# Side-chain swaps in a minibinder against a Rhodospirillales UspA family protein

The binder covered a surface centered on a β-strand near the C-terminus of its target, a nucleotide-binding universal stress protein of the UspA family from Rhodospirillales. Loops and helices bordered this strand, presenting both hydrophobic and charged side chains. The structures described here were computational predictions, and each outcome came from evaluating the modelled interface, with nothing measured experimentally.

Target sequence: MPQDRVFLVVVDDSPEKAVALRYACLRVRKSGGRVALLRITEPPEMQEWAGIAALMQEERRQEAEQLLSALAAEVEEMTGALPLQLIREGDPVEEVLEVLAEDPRISILVLATATEGGPGPLTTALTGRHAGALRCPITLVPGGMTDAELDRVT

Starting binder sequence: MRFRPSDLPDGVVLEMFRNEDGVSFILRNADGNEFFFYSPADTFEDALDELADHIDDYIEYLRSR

Backbone model:
């Protein structure tokens, strides 16, 4: 059975996520495999009324579905295949770790770094104690890389 | 932790993965250079700090090519 590599990209609201996504798509186009997109929605903060929380959760989920559908079209255009599309609710670090543990298809995590200051919260957490048990390779792509640089490094 | 993404030269992709006894790093730039670094540390965080201590060696390697 062929072991196609699956590149997991976390889709957040940062501008550098596009760099991580493009890196993963180029790797897949040139070397095969699949992209997996993961959107993590934050749960509503404590609310006095449970009905409002349910409405907010559903709206966040529908927004995530629309975002992933649009990105999936881009991924299919670049790679020739639809990506896996995953939506989770919770803490971003915990959900990434759970996805990696639960889905054996995912073989590589791709993160883009910010161009400013220290590492972002996700990068910090995944390279710290929580990531000590990870068996999955992690790729850090500088968020300032140009399309031309990405094409040459892939 | 001491490591910061800005410690890497522009245009360098970092891959890191656990081996049996530690953490391996591969640094790739757009010119096709690859640099390998190994740390016996137990966590990615500790291994990244060791990498940060040796970033100047990587920069010198790029200059010497």
């Amino acid at each position: 059975m062929p072991q196609d590599r699956v590149f997991l990209v976390v889709v957040d609201d940062s501008p550098e996520k596009a760099v991580a996504l493009r890196y993963a798509c180029l790797r897949v186009r040139k070397s095969g495999g699949r992209v997996a997109l993961l959107r993590i929605t934050e749960p509503p903060e404590m609310q006095e009324w449970a009905g409002i929380a349910a409405l907010m959760q559903e709206e966040r989920r529908q927004e995530a579905e629309q975002l992933l559908s649009a990105l999936a079209a881009e991924v299919e255009e670049m790679t020739g295949a639809l990506p896996l599309q995953l939506i989770r609710e919770g803490d971003p670090v915990e959900e990434v770790l759970e996805v990696l543990a639960e889905d054996p298809r995912i073989s590589i995590l791709v993160l883009a770094t910010a161009t400013e200051g220290g590492p972002g919260p996700l990068t910090t957490a995944l390279t710290g104690r929580h990531a000590g048990a990870l068996r999955c390779p992690i790729t850090l792509v500088p968020g300032g890389m140009t399309d031309a640089e990405l094409d040459r490094v892939t | 932790m001491r490591f910061r993404p800005s410690d890497l030269p522009d245009g360098v992709v970092l891959e890191m993965f656990r081996n049996e006894d530690g953490v391996s790093f591969i640094l790739r730039n757009a010119d096709g250079n690859e640099f390998f670094f190994y740390s016996p540390a137990d966590t990615f965080e500790d291994a990244l700090d060791e990498l940060a201590d040796h970033i100047d060696d990587y920069i010198e390697y790029l200059r010497s090519r």

The first strand of the 65-residue binder paired with target residues I138 to L140 through backbone hydrogen bonds. Its N-terminal loop lay against target G118 and P119, its first helix met target T127, and the loop after its second strand reached target E149 and R152. Each mutant carried one swap and was compared with the parent sequence, meaning the best design up to that point.

## L14Y

L14Y, in the binder's first strand, greatly reduced predicted binding. The leucine had formed a backbone hydrogen bond with target L140 and rested against that residue. Tyrosine kept both interactions, and binder F44 gained a contact with target L134, so the contacts did not explain the loss. One possibility was that a rigid aromatic ring fitted poorly beside the paired strands.

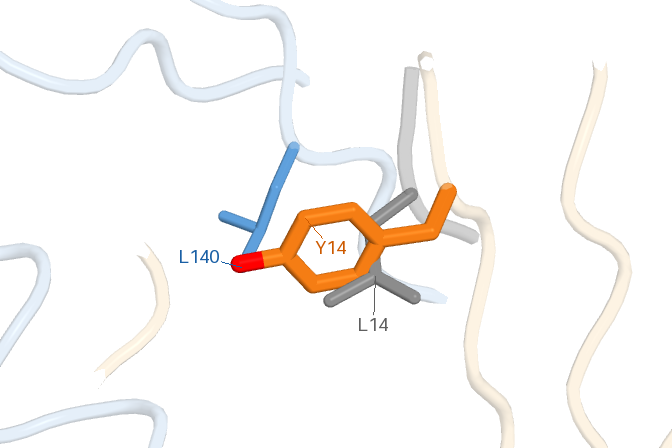
The L14Y swap beside target L140, with the old side chain in gray, the new one in orange and target residues in blue. Only one of the repeated predictions is pictured each time, with dashes for its possible hydrogen bonds; the description keeps to bonds found in a majority of the models.

## M16V

Predicted binding was much weaker with M16V, two residues along the same strand. The methionine had hydrogen-bonded through its backbone to target I138 and lain against both I138 and L140. The mutant could not be placed reliably on the target. Valine is hydrophobic and suits strands, but it probably lacked the reach and flexibility to cover this patch.

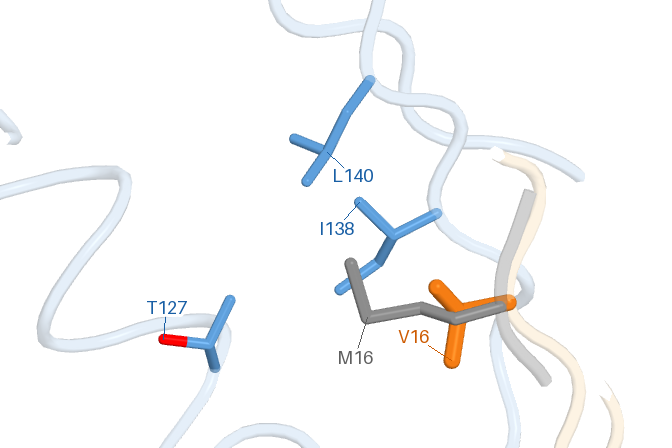
The M16V swap with target T127, I138 and L140.

## A30E

A30E left predicted binding essentially unchanged. The alanine, in the loop after the binder's second strand, had touched target E149 and R152. Glutamate kept these contacts and formed a salt bridge with R152, but also brought its negative charge close to E149. The attraction and repulsion may have offset each other.

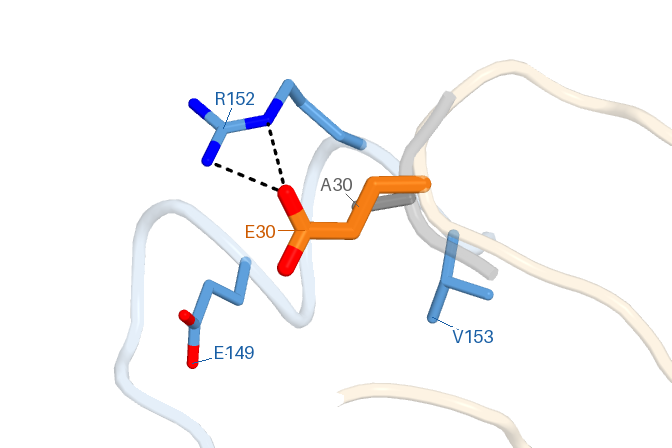
The A30E swap with target E149, R152 and V153.

## E45Q

With E45Q, in the binder's first helix, predicted binding stayed about the same. The glutamate had made a backbone hydrogen bond with target T127, whereas glutamine made no persistent contact with the target. Binder P5 gained a contact with target T123, and binder M16 lost its contact with target L140. Neither the charge at position 45 nor its hydrogen bond appeared essential.

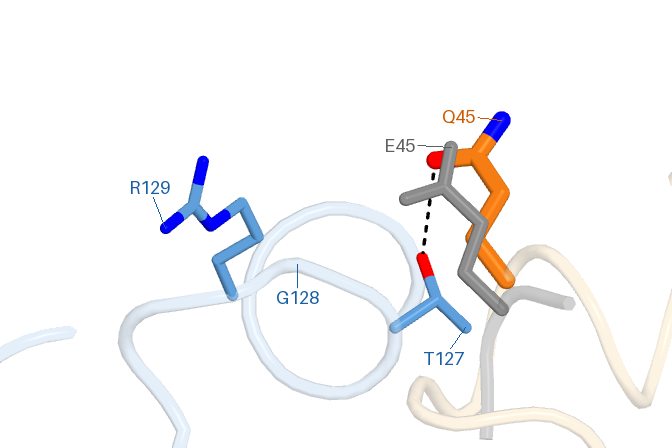
The E45Q swap with target T127, G128 and R129.

## V13A

V13A sharply reduced predicted binding. The valine, in the binder's first strand, had nestled among target Y23, V141, M145 and V153, and the alanine mutant had no dependable bound arrangement. Removing the valine's methyl groups probably left this hydrophobic pocket underfilled and loosened an anchor of the strand.

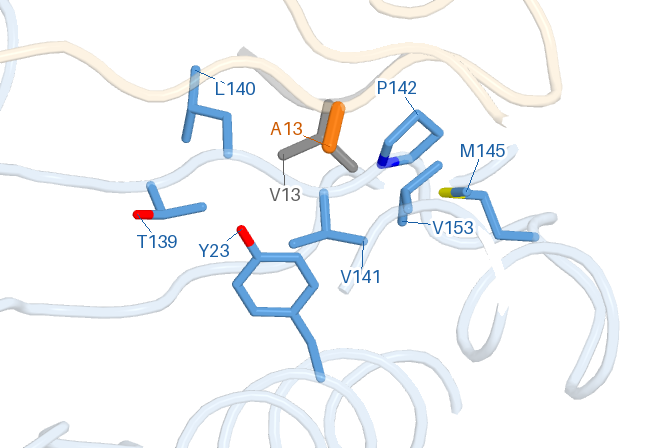
The V13A swap with target Y23, T139, L140, V141, P142, M145 and V153.

## N29F

Predicted binding was weaker after N29F, in the binder's second strand. The asparagine had only grazed target V153, and phenylalanine did no more. Contacts were lost between binder E15 and target T139, and between binder A30 and target R152. The ring seemed to disturb neighboring interactions without finding a hydrophobic surface of its own.

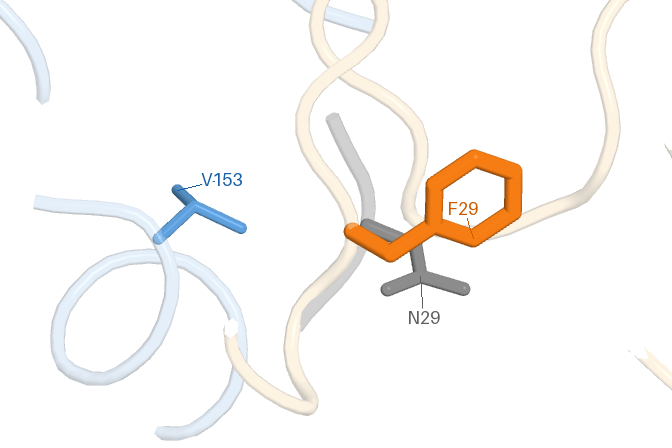
The N29F swap beside target V153.

## V12D

The V12D mutant showed far weaker predicted binding. The valine sat in the loop just before the binder's first strand and only brushed target L140 and P142, yet with aspartate the position of the binder became uncertain. Such light contacts did not account for so large an effect. A carboxylate may have been costly to shield from water in these nonpolar surroundings, or it may have altered the loop.

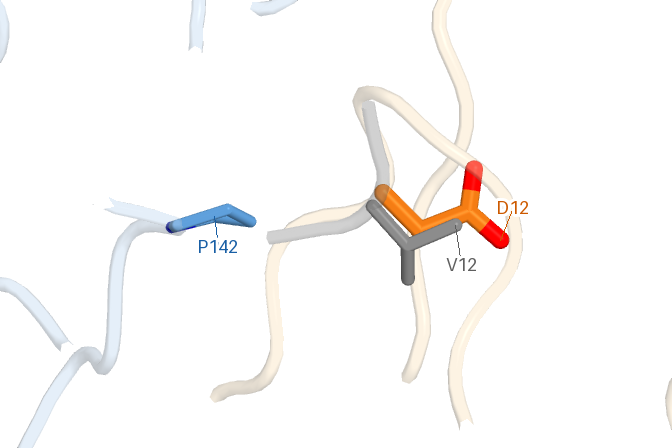
The V12D swap beside target P142.

## M16E

M16E lowered predicted binding by a wide margin. The methionine's backbone bond to target I138 and its contacts with I138 and L140 gave way to a complex that could not be modelled with confidence. Glutamate has more reach than valine, but would bring a charge to a hydrophobic patch. Together, the two mutants suggested that position 16 needed both length and nonpolar character.

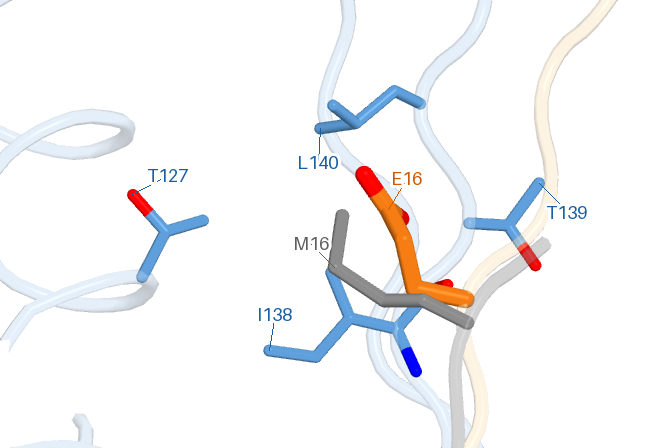
The M16E mutant laid onto the pose of the parent sequence, with target T127, I138, T139 and L140.

## R4A

R4A made no appreciable difference to predicted binding. The arginine, in the binder's N-terminal loop, had skimmed target G117, G118 and P119, while alanine had no lasting contact. This target loop offered no acidic side chain for a salt bridge, which may explain why the arginine was dispensable.

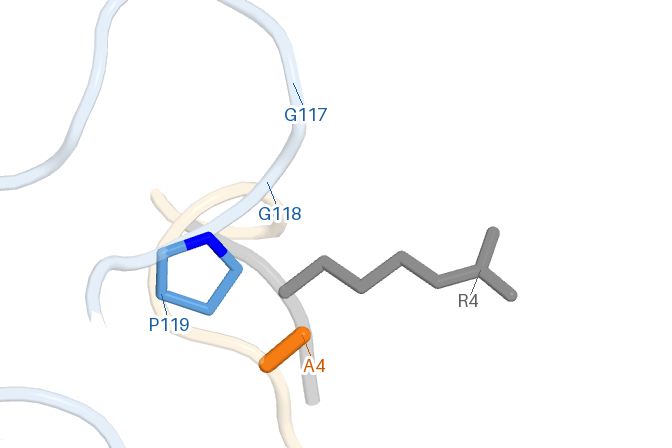
The R4A swap with target G117, G118 and P119.

## F44H

F44H, in the binder's first helix, reduced predicted binding. The phenylalanine had rested against target T127 and I138, but histidine met target A131 and G132 instead. Binder E45 also lost its backbone hydrogen bond with T127, although binder P5 gained a contact with target T123. The smaller, more polar ring was apparently a poorer partner for the hydrophobic side chain of I138.

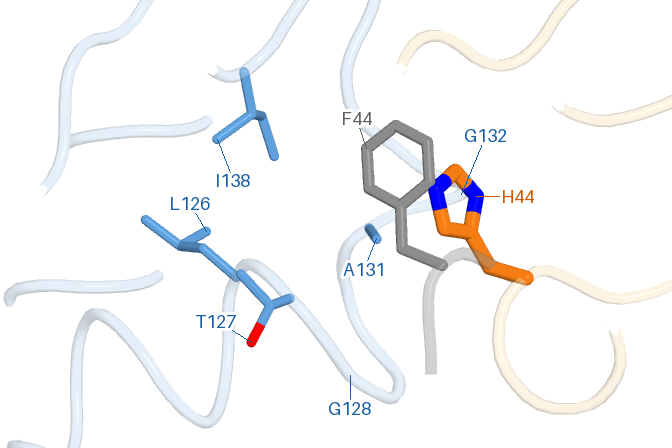
The F44H swap with target L126, T127, G128, A131, G132 and I138.

## F44T

Predicted binding fell steeply with F44T. Whereas phenylalanine had spanned target T127 and I138, threonine yielded no reliable model of the complex. The loss was greater than with histidine, suggesting that the helix depended on a large ring to reach this part of the target.

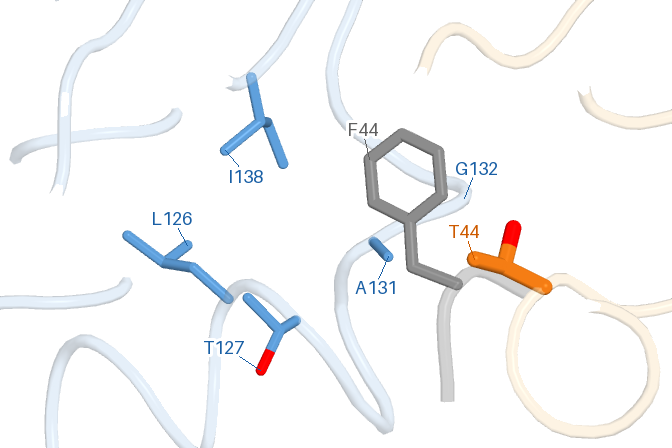
The F44T swap with target L126, T127, A131, G132 and I138.

## P5L

P5L left predicted binding at roughly the level of the parent sequence. The proline, in the binder's N-terminal loop, had contacted target T113, G118 and P119. Leucine kept T113 and exchanged the loop contacts for target L140. One set of largely nonpolar contacts seemed to substitute for another. The starting design still served as the parent sequence.

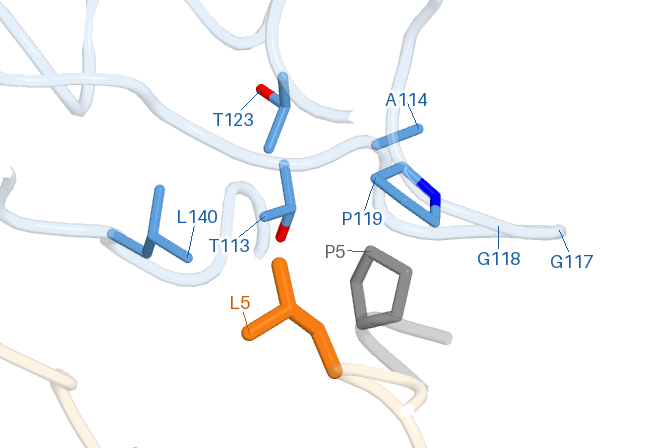
The P5L swap with target T113, A114, G117, G118, P119, T123 and L140.

## L14V

L14V improved predicted binding, and this mutant became the parent sequence. Valine kept the backbone hydrogen bond with target L140 but gave up the leucine's close packing against it. Binder E15 lost its contact with target T139, while binder R28 no longer lay near the like charge of target R27.

Relief of that repulsion may have helped. Valine is also compact and branched at its β-carbon, which favors strand geometry, so it may have supported the pairing with less crowding than leucine or tyrosine.

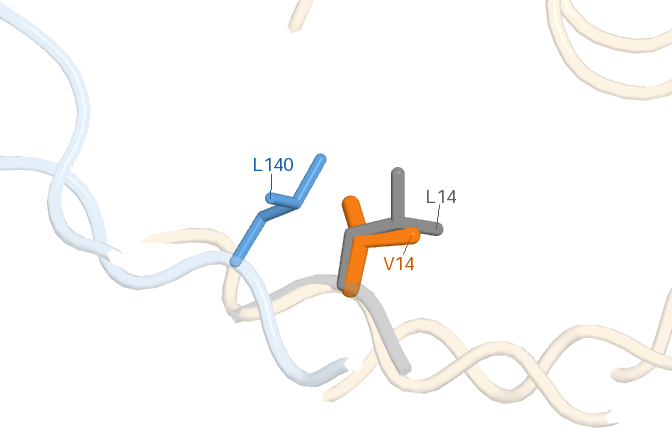
The L14V swap beside target L140.

## R28M

Predicted binding was effectively unchanged when R28M was added to the new parent sequence. The arginine, in the binder's second strand, had made only glancing contact with target V153. Methionine lightly touched target Y23 and V153, and binder E15 regained its contact with target T139. Because the arginine was already clear of target R27, there was probably little repulsion left to remove. The swap was not retained.

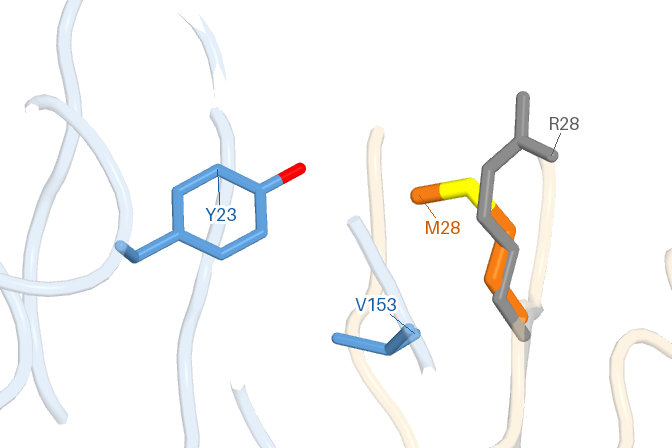
The R28M swap with target Y23 and V153.

## V14H

V14H made predicted binding much weaker. The valine had been hydrogen-bonded through its backbone to target L140, but the histidine mutant had no well-defined placement on the target. As with tyrosine, a ring was poorly tolerated here, consistent with a preference for a compact aliphatic side chain that favors a strand.

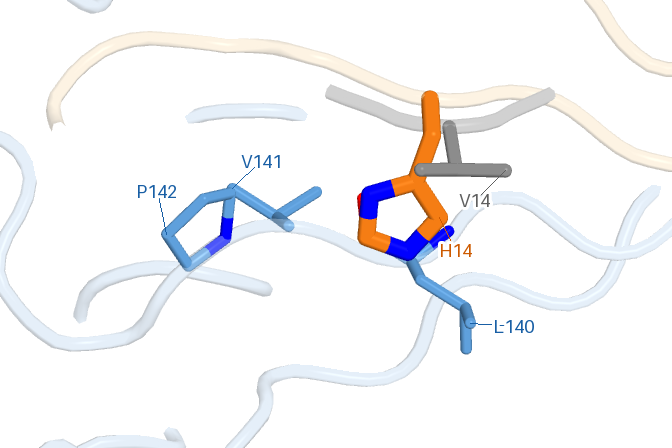
The V14H mutant laid onto the pose of the parent sequence, with target L140, V141 and P142.

## E45L

E45L weakened predicted binding. In this parent sequence, the glutamate had made a backbone hydrogen bond with target T127 and touched target G128. Leucine kept only the G128 contact. Elsewhere, binder E15 regained target T139, and binder R18 formed a hydrogen bond to the backbone of target L134.

Glutamine had lost the same T127 bond without penalty, although in the earlier parent sequence, so that loss alone was an unlikely explanation. The position may simply have suited a polar side chain better.

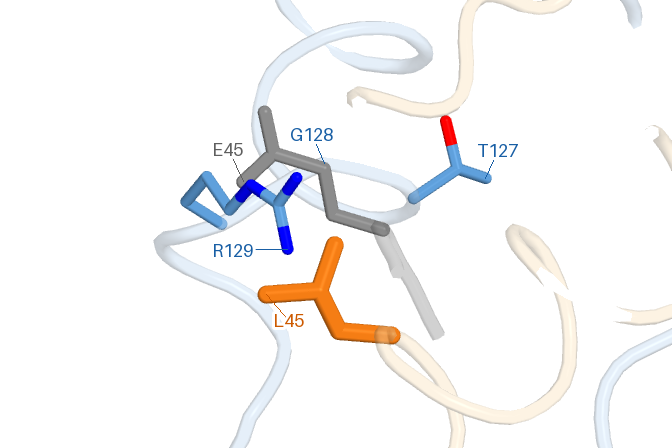
The E45L swap with target T127, G128 and R129.

## F44Y

Predicted binding was stronger with F44Y, and the swap was carried forward. In the parent sequence, phenylalanine had contacted target T127, A131, L134 and I138. Tyrosine retained T127 and I138, gave up the other contacts and formed a hydrogen bond to the backbone of target C136. Unlike histidine and threonine, it preserved the six-membered aromatic ring, and its hydroxyl probably supplied the new bond to the target loop.

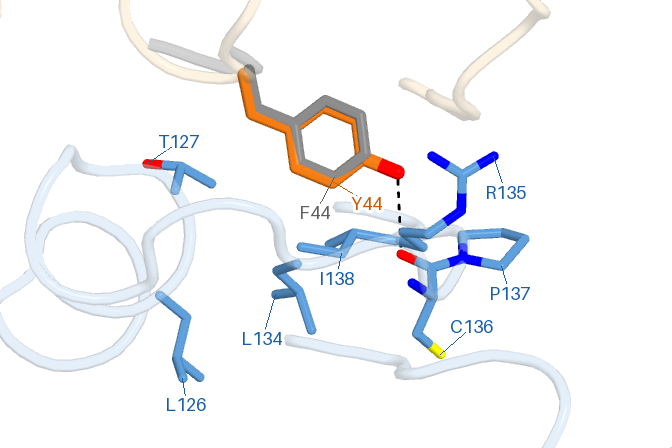
The F44Y swap with target L126, T127, L134, R135, C136, P137 and I138.

## The resulting design

The best design overall combined L14V and F44Y. Its predicted binding was much stronger than that of the starting design, and its interface was modelled with confidence.

Final binder sequence: MRFRPSDLPDGVVVEMFRNEDGVSFILRNADGNEFFFYSPADTYEDALDELADHIDDYIEYLRSR

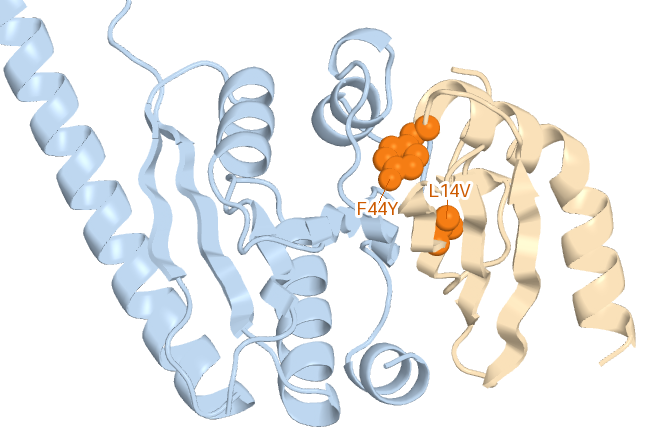
The whole final complex, with the target in pale blue, the binder in pale orange and the side chains changed by L14V and F44Y as orange spheres.

## What the predictions favored on this target

The predictions favored a binder strand paired with target I138 and L140 through the backbones of positions 16 and 14. Position 13 needed enough hydrophobic bulk, as in valine, to fill the pocket of target Y23, V141, M145 and V153. Position 14 did best with a compact valine, and position 16 with a long, nonpolar methionine. In the helix, position 44 favored a large aromatic ring against target T127 and I138, ideally a tyrosine able to bond to the backbone of target C136. Binder E15 formed a salt bridge with target R27 in both the starting and final designs, but its contribution was not tested.

Binder positions 4, 5, 28 and 30 tolerated the swaps tried without a predicted gain, and position 45 accepted glutamate or glutamine. The changes to avoid, according to the predictions, were smaller side chains at 13, 16 or 44, acidic ones at 12 or 16, aromatic rings at 14 or 29, and leucine at 45.